A helical surface crowded with charged side chains poses a mixed problem for a binder: arginines, lysines and glutamates give up water reluctantly unless offered polar partners, while the valine, alanine and leucine among them suit nonpolar cover. Such a surface, with nearby loops, forms the site on this target, a DUF1801 domain-containing protein from Actinomycetes. The binder is a nanobody, numbered sequentially along its chain. Every structure and effect on binding described here comes from computation, not experiment.

Target sequence: MAETSTGLSATERAAVKQRAKELRDQEKAGKSREAGTAAVLEAIAKLGDDDRSLAEGLHRVVGEVAPQLVPKTYYGFPGYANDEGKVVLFLKPSSKFKERYATFTFEDRSTLDDGDIWAVAFAAHRWSPAVEKKVRELVKAATA

Starting nanobody: EVQLVESGGGLVQAGGSLRLSCVASGITSGLYNMAWYRQPPGNERDWVATILRDMIYYADSVKGRFTVSRDNAKNTLYLQMNSLEPEDTATYYCWDDYDLIWGQGTLVTVSS

This is the structural model for those sequences.
Amino acid sequence: MAETSTGLSATERAAVKQRAKELRDQEKAGKSREAGTAAVLEAIAKLGDDDRSLAEGLHRVVGEVAPQLVPKTYYGFPGYANDEGKVVLFLKPSSKFKERYATFTFEDRSTLDDGDIWAVAFAAHRWSPAVEKKVRELVKAATA
Amino acid sequence: EVQLVESGGGLVQAGGSLRLSCVASGITSGLYNMAWYRQPPGNERDWVATILRDMIYYADSVKGRFTVSRDNAKNTLYLQMNSLEPEDTATYYCWDDYDLIWGQGTLVTVSS
């Protein structure tokens, strides 16, 4: 249970600990788009090059395709929330969890449902025209 | 309607134990992303512990003394608090991170 189980768990624990401060800050800010955008841009700025390219691309795409969503960090990750304040999608960076890819993750409030089984997480290495095309399709479908 | 109701708080001597309960109703996520927070008098709310799917994480100040468990059949999250210290004095809140709902809290007072 100790050190071996806490390698990736330590990273996850750190994110969980940060969630407490995040919740306090977000409660103070309410649904302010300006405050949420500043928090997301700050989170993006801290990312390594490949992860940052994905986060920047997602931020731009969401602004163009689903402007009703409000930027809102989710466990310190760049995220985008609906009018209830619930995050619909976010980018999980690769470097934080020592994975070879980042993940665009869609939460319960997304509308990607397709029969009895559907995808809600999509791995990506870096931003490219092909990634942008897919992300535009996903964001549109997830917010329909 | 989604509700979290905490109970089990009270006055206890330092070194003592308490078990808190959080009974959940109407939640959509089950008890898979739940947390305990506490707010000491005159201070901001502090993180205590989180259960995330099958992993449980603790704040350093409570690790080894506090244990989280859940009973899905009763929709109840528990916080077993042992070796209590005066600095554990706080109102303890149950939090459902999926539905973004707080309980009303239960007061724990640890006297020296």
């Amino acid at each position: 249970m100790a050190e071996t189980s806490t390698g990736l768990s330590a990273t996850e624990r750190a994110a969980v600990k940060q969630r407490a401060k995040e919740l306090r800050d977000q409660e103070k800010a309410g649904k302010s788009r300006e405050a949420g955008t500043a928090a997301v841009l700050e989170a993006i700025a801290k990312l390594g090059d490949d992860d940052r390219s994905l986060a920047e691309g997602l931020h731009r795409v969401v602004g163009e395709v689903a402007p009703q969503l409000v930027p809102k960090t989710y466990y310190g990750f760049p995220g985008y929330a609906n009018d209830e304040g619930k995050v619909v999608l976010f980018l999980k960076p690769s470097s934080k969890f020592k994975e070879r890819y980042a993940t665009f993750t869609f939460e319960d409030r997304s509308t990607l449902d397709d029969g009895d089984i559907w995808a809600v997480a999509f791995a990506a290495h870096r931003w490219s025209p092909a990634v942008e095309k897919k992300v535009r399709e996903l964001v549109k479908a997830a917010t329909a | 309607e989604v509700q979290l109701v905490e109970s089990g708080g009270g006055l206890v001597q330092a070194g003592g134990s308490l078990r808190l309960s959080c009974v959940a109703s109407g939640i959509t996520s089950g008890l898979y992303n739940m947390a305990w927070y506490r707010q000491p008098p005159g201070n901001e709310r502090d993180w205590v512990a989180t259960i995330l799917r099958d992993m449980i994480y603790y704040a350093d100040s409570v690790k080894g003394r506090f244990t989280v468990s859940r009973d899905n059949a009763k929709n109840t999250l528990y916080l077993q608090m042992n070796s209590l210290e005066p600095e554990d004095t706080a109102t303890y809140y149950c939090w459902d991170d999926y539905d973004l709902i707080w309980g009303q809290g239960t007061l724990v007072t640890v006297s020296s």

At the start, the binder's Y37, W47, T50, W95 and W102 lie across target V16, A20 and L23. Salt bridges surround them, joining binder E44 to target R24 and K28, R45 to target E27, R53 to target E12, D60 to target R13, and D97 to target R19.

Introducing L31I+Y57M+L100Q into the binder raises its predicted affinity for the target. In CDR2, Y57 lies against target S9, E12 and R13 and hydrogen-bonds to E12, whereas the flexible M57 settles along target R13, V16 and K17. In CDR3, Q100 keeps leucine's contact with target K86 and adds a hydrogen bond to the V87 backbone, which leucine's side chain cannot make. Position 31 has no stable contact either way. Binder W47 loses target R13 and K17, but the new packing or hydrogen bond may compensate. This design becomes the running best.

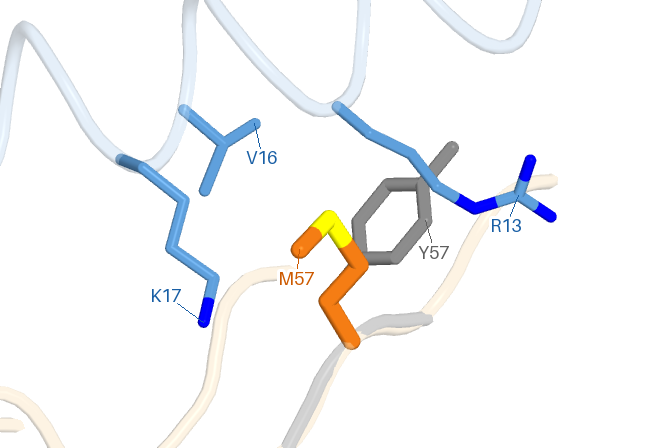
Y57M beside target R13, V16 and K17, with the old side chain in gray, the new one in orange and target residues in blue. Here and below, any dashes link polar atoms that lie close in one sampled model; the description keeps to bonds found in a majority of the models.

With D97Y in place, the binder is predicted to fall far short of the running best. D97 in CDR3 forms a salt bridge with target R19 and both touches and hydrogen-bonds to target Y75. The tyrosine design cannot be placed reliably on the target, plausibly because a bulky neutral ring cannot replace a small carboxylate beside arginine.

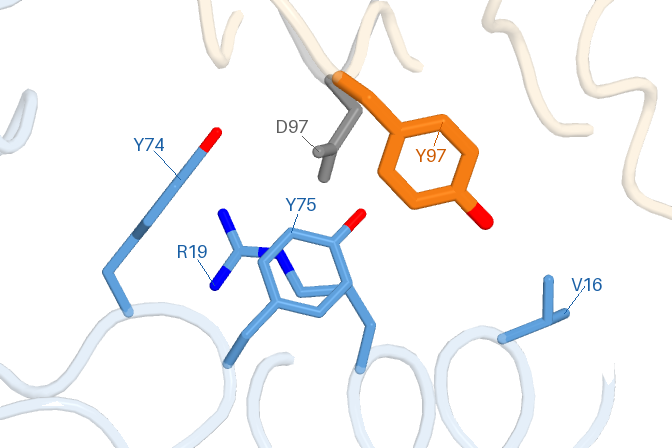
D97Y overlaid on the earlier pose, near target R19, Y74 and Y75.

The short version for D99Y+Q100K+I101D: much worse predicted binding. Beforehand, binder D99 sits near the like-charged target D108 and hydrogen-bonds through its backbone to target R109, while binder Q100 rests on target K86 and I101 grazes it. No dependable arrangement emerges afterward. A lysine next to target K86 could be repelled, though its effect is not separated from the others.

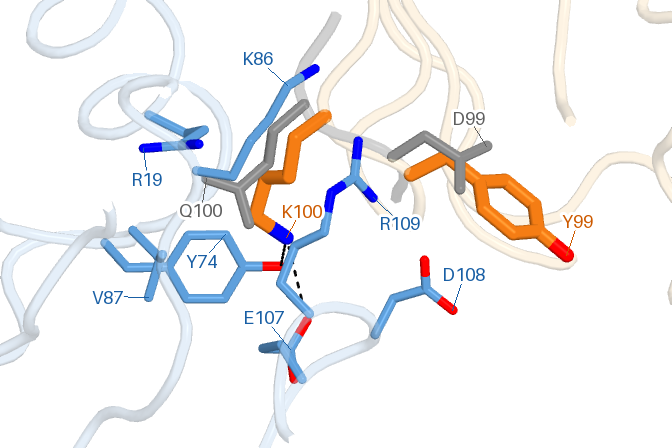
Q100K and D99Y with target K86, V87, D108 and R109.

Swapping in N33H+M57F+Q100L is expected to leave a far weaker binder. The substitutions replace the asparagine that hydrogen-bonds to target Y75, put a rigid ring where methionine follows the target helix, and remove the amide that bonds to target V87. The resulting complex is too uncertain to show which change matters.

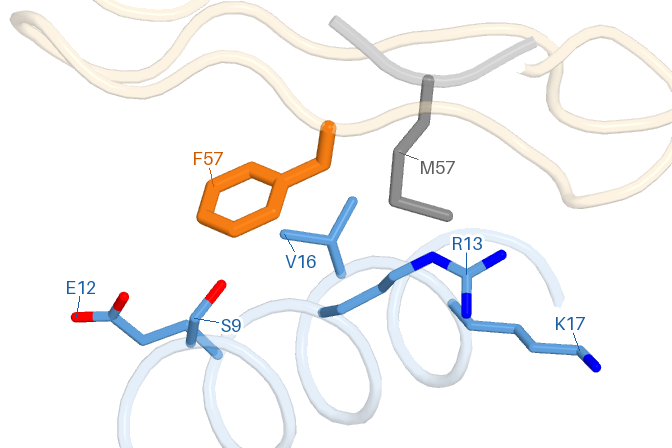
M57F beside target E12, R13, V16 and K17.

The binder is altered by Y98F+Q100N. Its modelled grip on the target is thereby greatly loosened, and its position becomes unclear. Binder Y98 only brushes target D108, so its hydroxyl seems a small loss. Asparagine is one methylene shorter than glutamine and may not reach the target V87 backbone, but that remains an inference from a paired change.

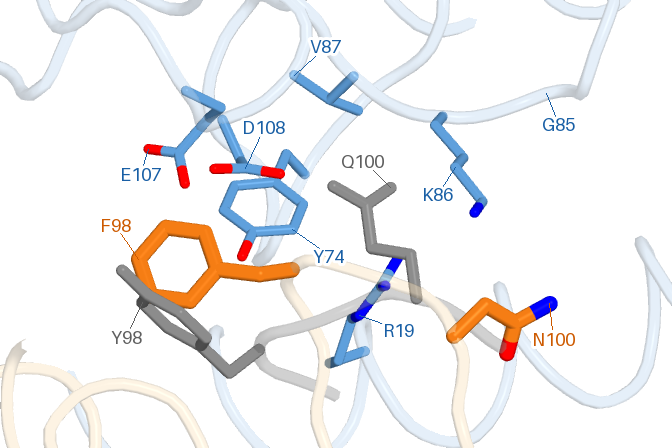
Q100N and Y98F near target K86, V87 and D108.

Introducing D99E leaves the computed affinity about where it was. The longer side chain forms a salt bridge with target R109 in place of the earlier backbone hydrogen bond, yet stays close to the negative target D108. The exchange seems to be roughly even, and the running best keeps D99.

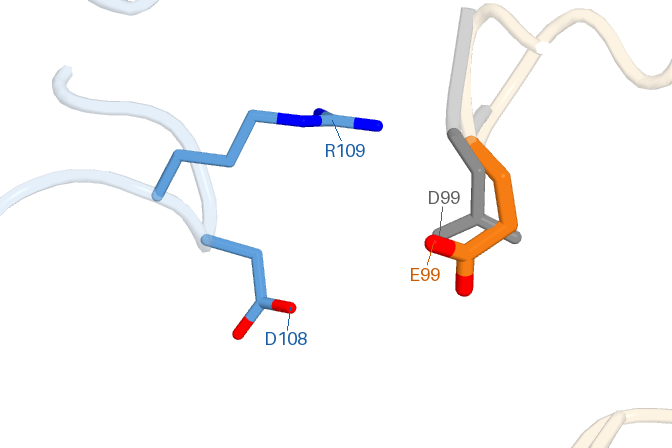
D99E alongside target D108 and R109.

With T50P+D97S+Y98D in place, the modelled binder badly underperforms the running best and has no trustworthy placement. Serine lacks the charge that pairs D97 with target R19. Proline may distort the strand where T50 meets target V16, and aspartate at 98 could bring another acid near target D108. Any of these could contribute.

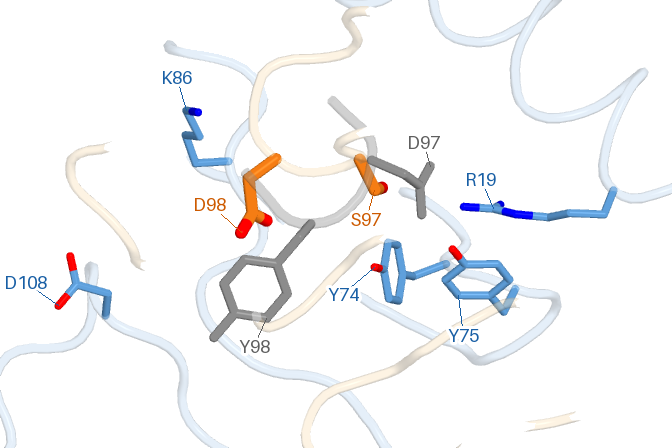
D97S and Y98D with target R19, Y75 and D108.

For T50R+M55H+W95E, the prediction in brief is much worse binding. In the running best, T50 touches target V16, M55 touches target E12, and W95 covers target L23. The new contacts cannot be determined, but placing charges against valine and leucine would probably cost hydration without supplying a partner.

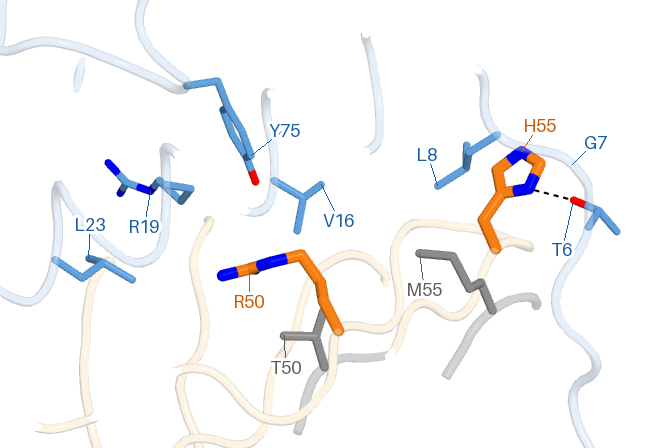
M55H and T50R near target G7, L8, V16 and R19.

Swapping in M55H alone is predicted to make a stronger binder. Methionine lies against target E12, whereas the histidine ring rests on the target loop at G7 and L8. Binder L52 and M57 now also reach target L8, and binder W102 hydrogen-bonds to target E27. Gathering CDR2 around that leucine may explain the gain, which also suggests that the previous design suffered from its other substitutions. H55 joins the running best.

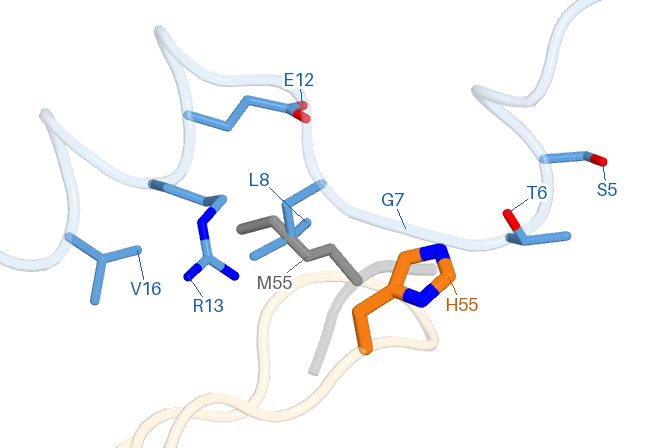
M55H with target G7, L8 and E12.

The binder is next altered by L52Q+Y98A, and its computed grip loosens sharply. L52 sits against target L8, but the polar Q52 only skims target V16. Alanine gives up the faint contacts of Y98 with target D108 and R109, and binder W102 parts from target E27. Lost nonpolar packing at position 52 is a reasonable suspect.

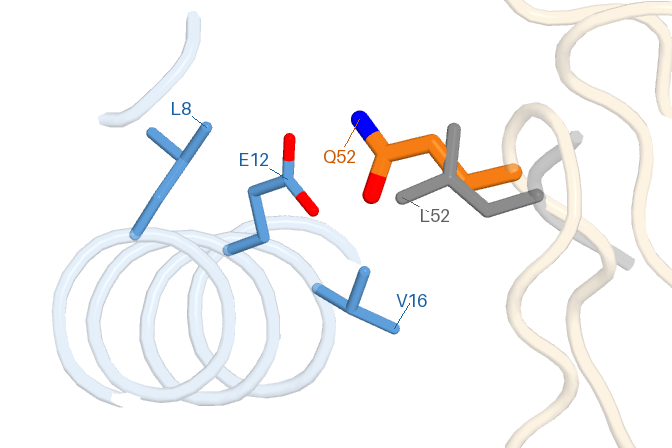
L52Q among target L8, E12 and V16.

Introducing L52A by itself greatly lowers the predicted affinity and leaves no convincing bound arrangement. A methyl group is presumably too short to reach target L8 as leucine does. Because nothing else changes, this design ties the loss directly to position 52.

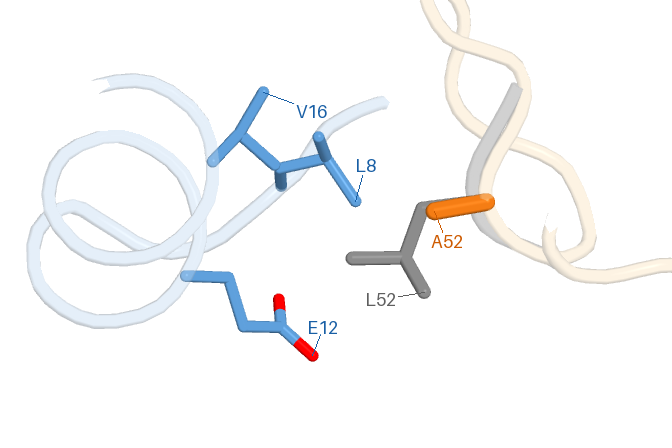
L52A overlaid on the earlier pose, with target L8, E12 and V16.

With T50L+R53M+D99T in place, the binder is expected to trail the running best by a wide margin. M53 loses the salt bridge to target E12, position 50 moves from target V16 to A20, and position 99 stays marginal. The whole binder shifts: its Y37 leaves target A20 for hydrogen bonds to Q26 and the L23 backbone, and its E44 separates from target R24. The bulkier L50 or the missing charge may put it out of register.

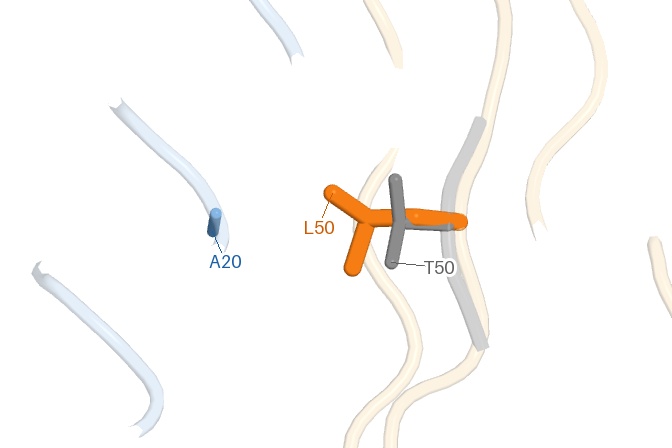
T50L beside target A20, with the old binder overlaid on the new pose.

The short version for L52M+D99T+Q100W: far poorer computed binding. The changes replace the leucine on target L8, an aspartate with only glancing contacts, and the glutamine bonded to target V87. Tryptophan may be too large for the glutamine's place, but without a credible structure the cause stays open.

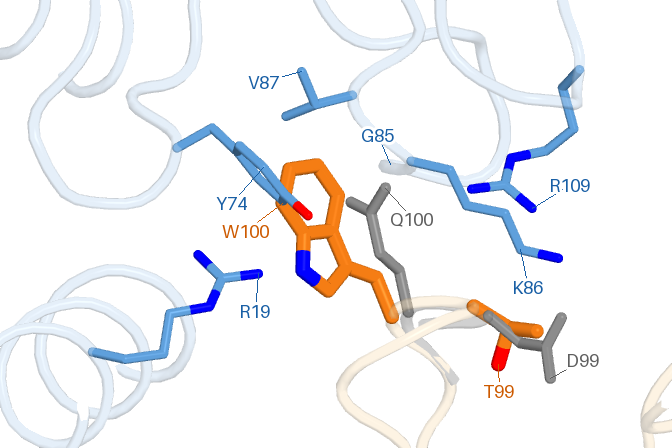
Q100W and D99T overlaid on the earlier pose, near target Y74, K86, V87 and R109.

Swapping in L52F+H55M+M57Y yields a much weaker binder in the prediction. Positions 55 and 57 revert to their starting residues, and some original contacts return, including the Y57 hydrogen bond to target E12 and the D60 salt bridge to target R13. However, each substituted position gives up target L8, suggesting that the recovered polar contacts do not make up for that packing.

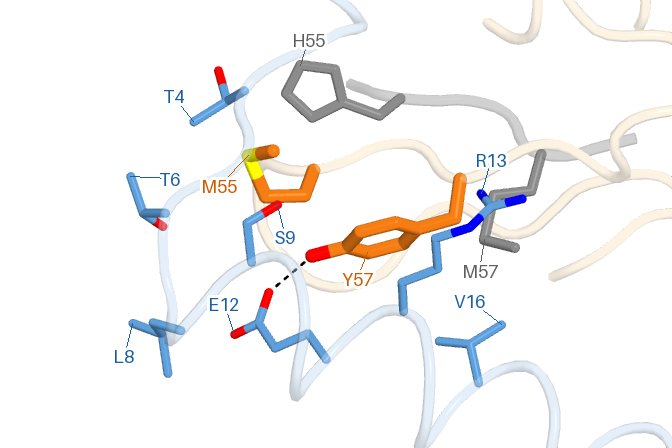
M57Y and H55M with target L8, S9, E12 and R13.

The binder is altered by N33H+I56V. Its predicted grip is thereby tightened. H33 in CDR1 only grazes target Y75, as N33 does by this stage, and position 56 makes no lasting contact before or after, so the contacts do not explain the gain. Both substitutions enter the running best.

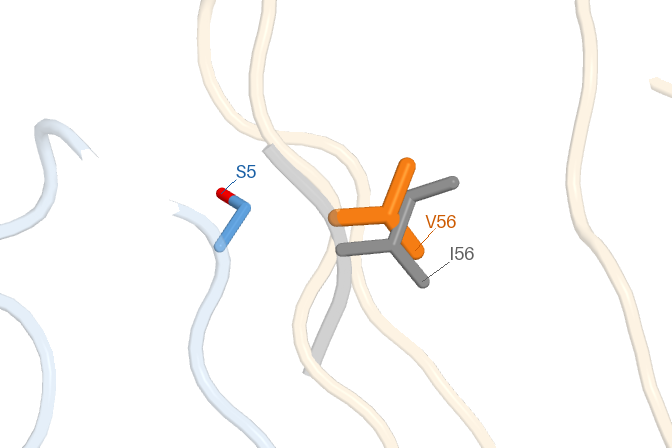
I56V shown with target S5.

Introducing L52F+Y58W+Y98L lowers the modelled affinity steeply. F52 still touches target L8, and positions 58 and 98 have no steady partner in either design. Binder H33 gains a hydrogen bond to target Y75, but R53 loses its salt bridge to target E12 and Y37 leaves target L23. The larger ring at 52 may disturb its neighbours, although the other substitutions could act indirectly.

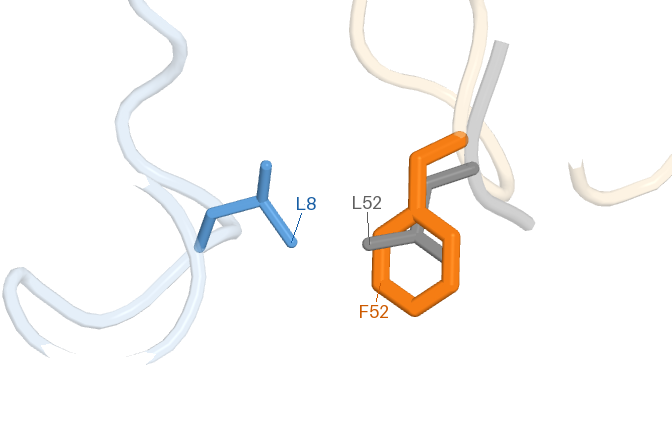
L52F next to target L8.

The best design overall carries L31I+N33H+M55H+I56V+Y57M+L100Q. It is predicted to bind far better than the starting nanobody, with a confidently modelled interface.

Final nanobody: EVQLVESGGGLVQAGGSLRLSCVASGITSGIYHMAWYRQPPGNERDWVATILRDHVMYADSVKGRFTVSRDNAKNTLYLQMNSLEPEDTATYYCWDDYDQIWGQGTLVTVSS

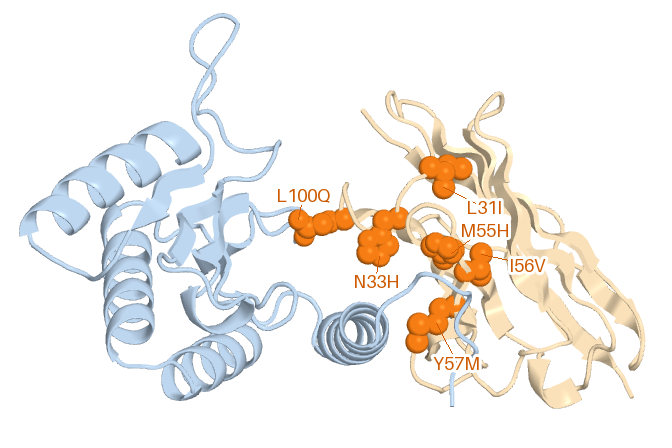
The final complex, with the target in pale blue, the binder in pale orange and the side chains that differ from the start as orange spheres.

The predictions favor a binder whose CDR2 gathers around target L8, with leucine at 52, histidine at 55 and methionine at 57, the last also following target R13, V16 and K17. Single substitutions support L52 and H55, while the evidence for M57 comes from combinations. In CDR3, they favor aspartate at 97 for target R19 and Y75 and, again from combinations, glutamine at 100 to reach the target V87 backbone. Position 99 accepts either acid.

Along the helix, the favored design keeps uncharged Y37, W47, T50 and W95 over target V16, A20 and L23. Complementary charges border this patch: binder E44 for target R24 and K28, R45 for target E27, and R53 for target E12. The predictions argue against shrinking L52 or putting a large neutral ring at 97. Less directly, they also disfavor polar or aromatic residues at 52, replacing Q100, removing the charge at 53, and placing charges over the nonpolar face of the target helix.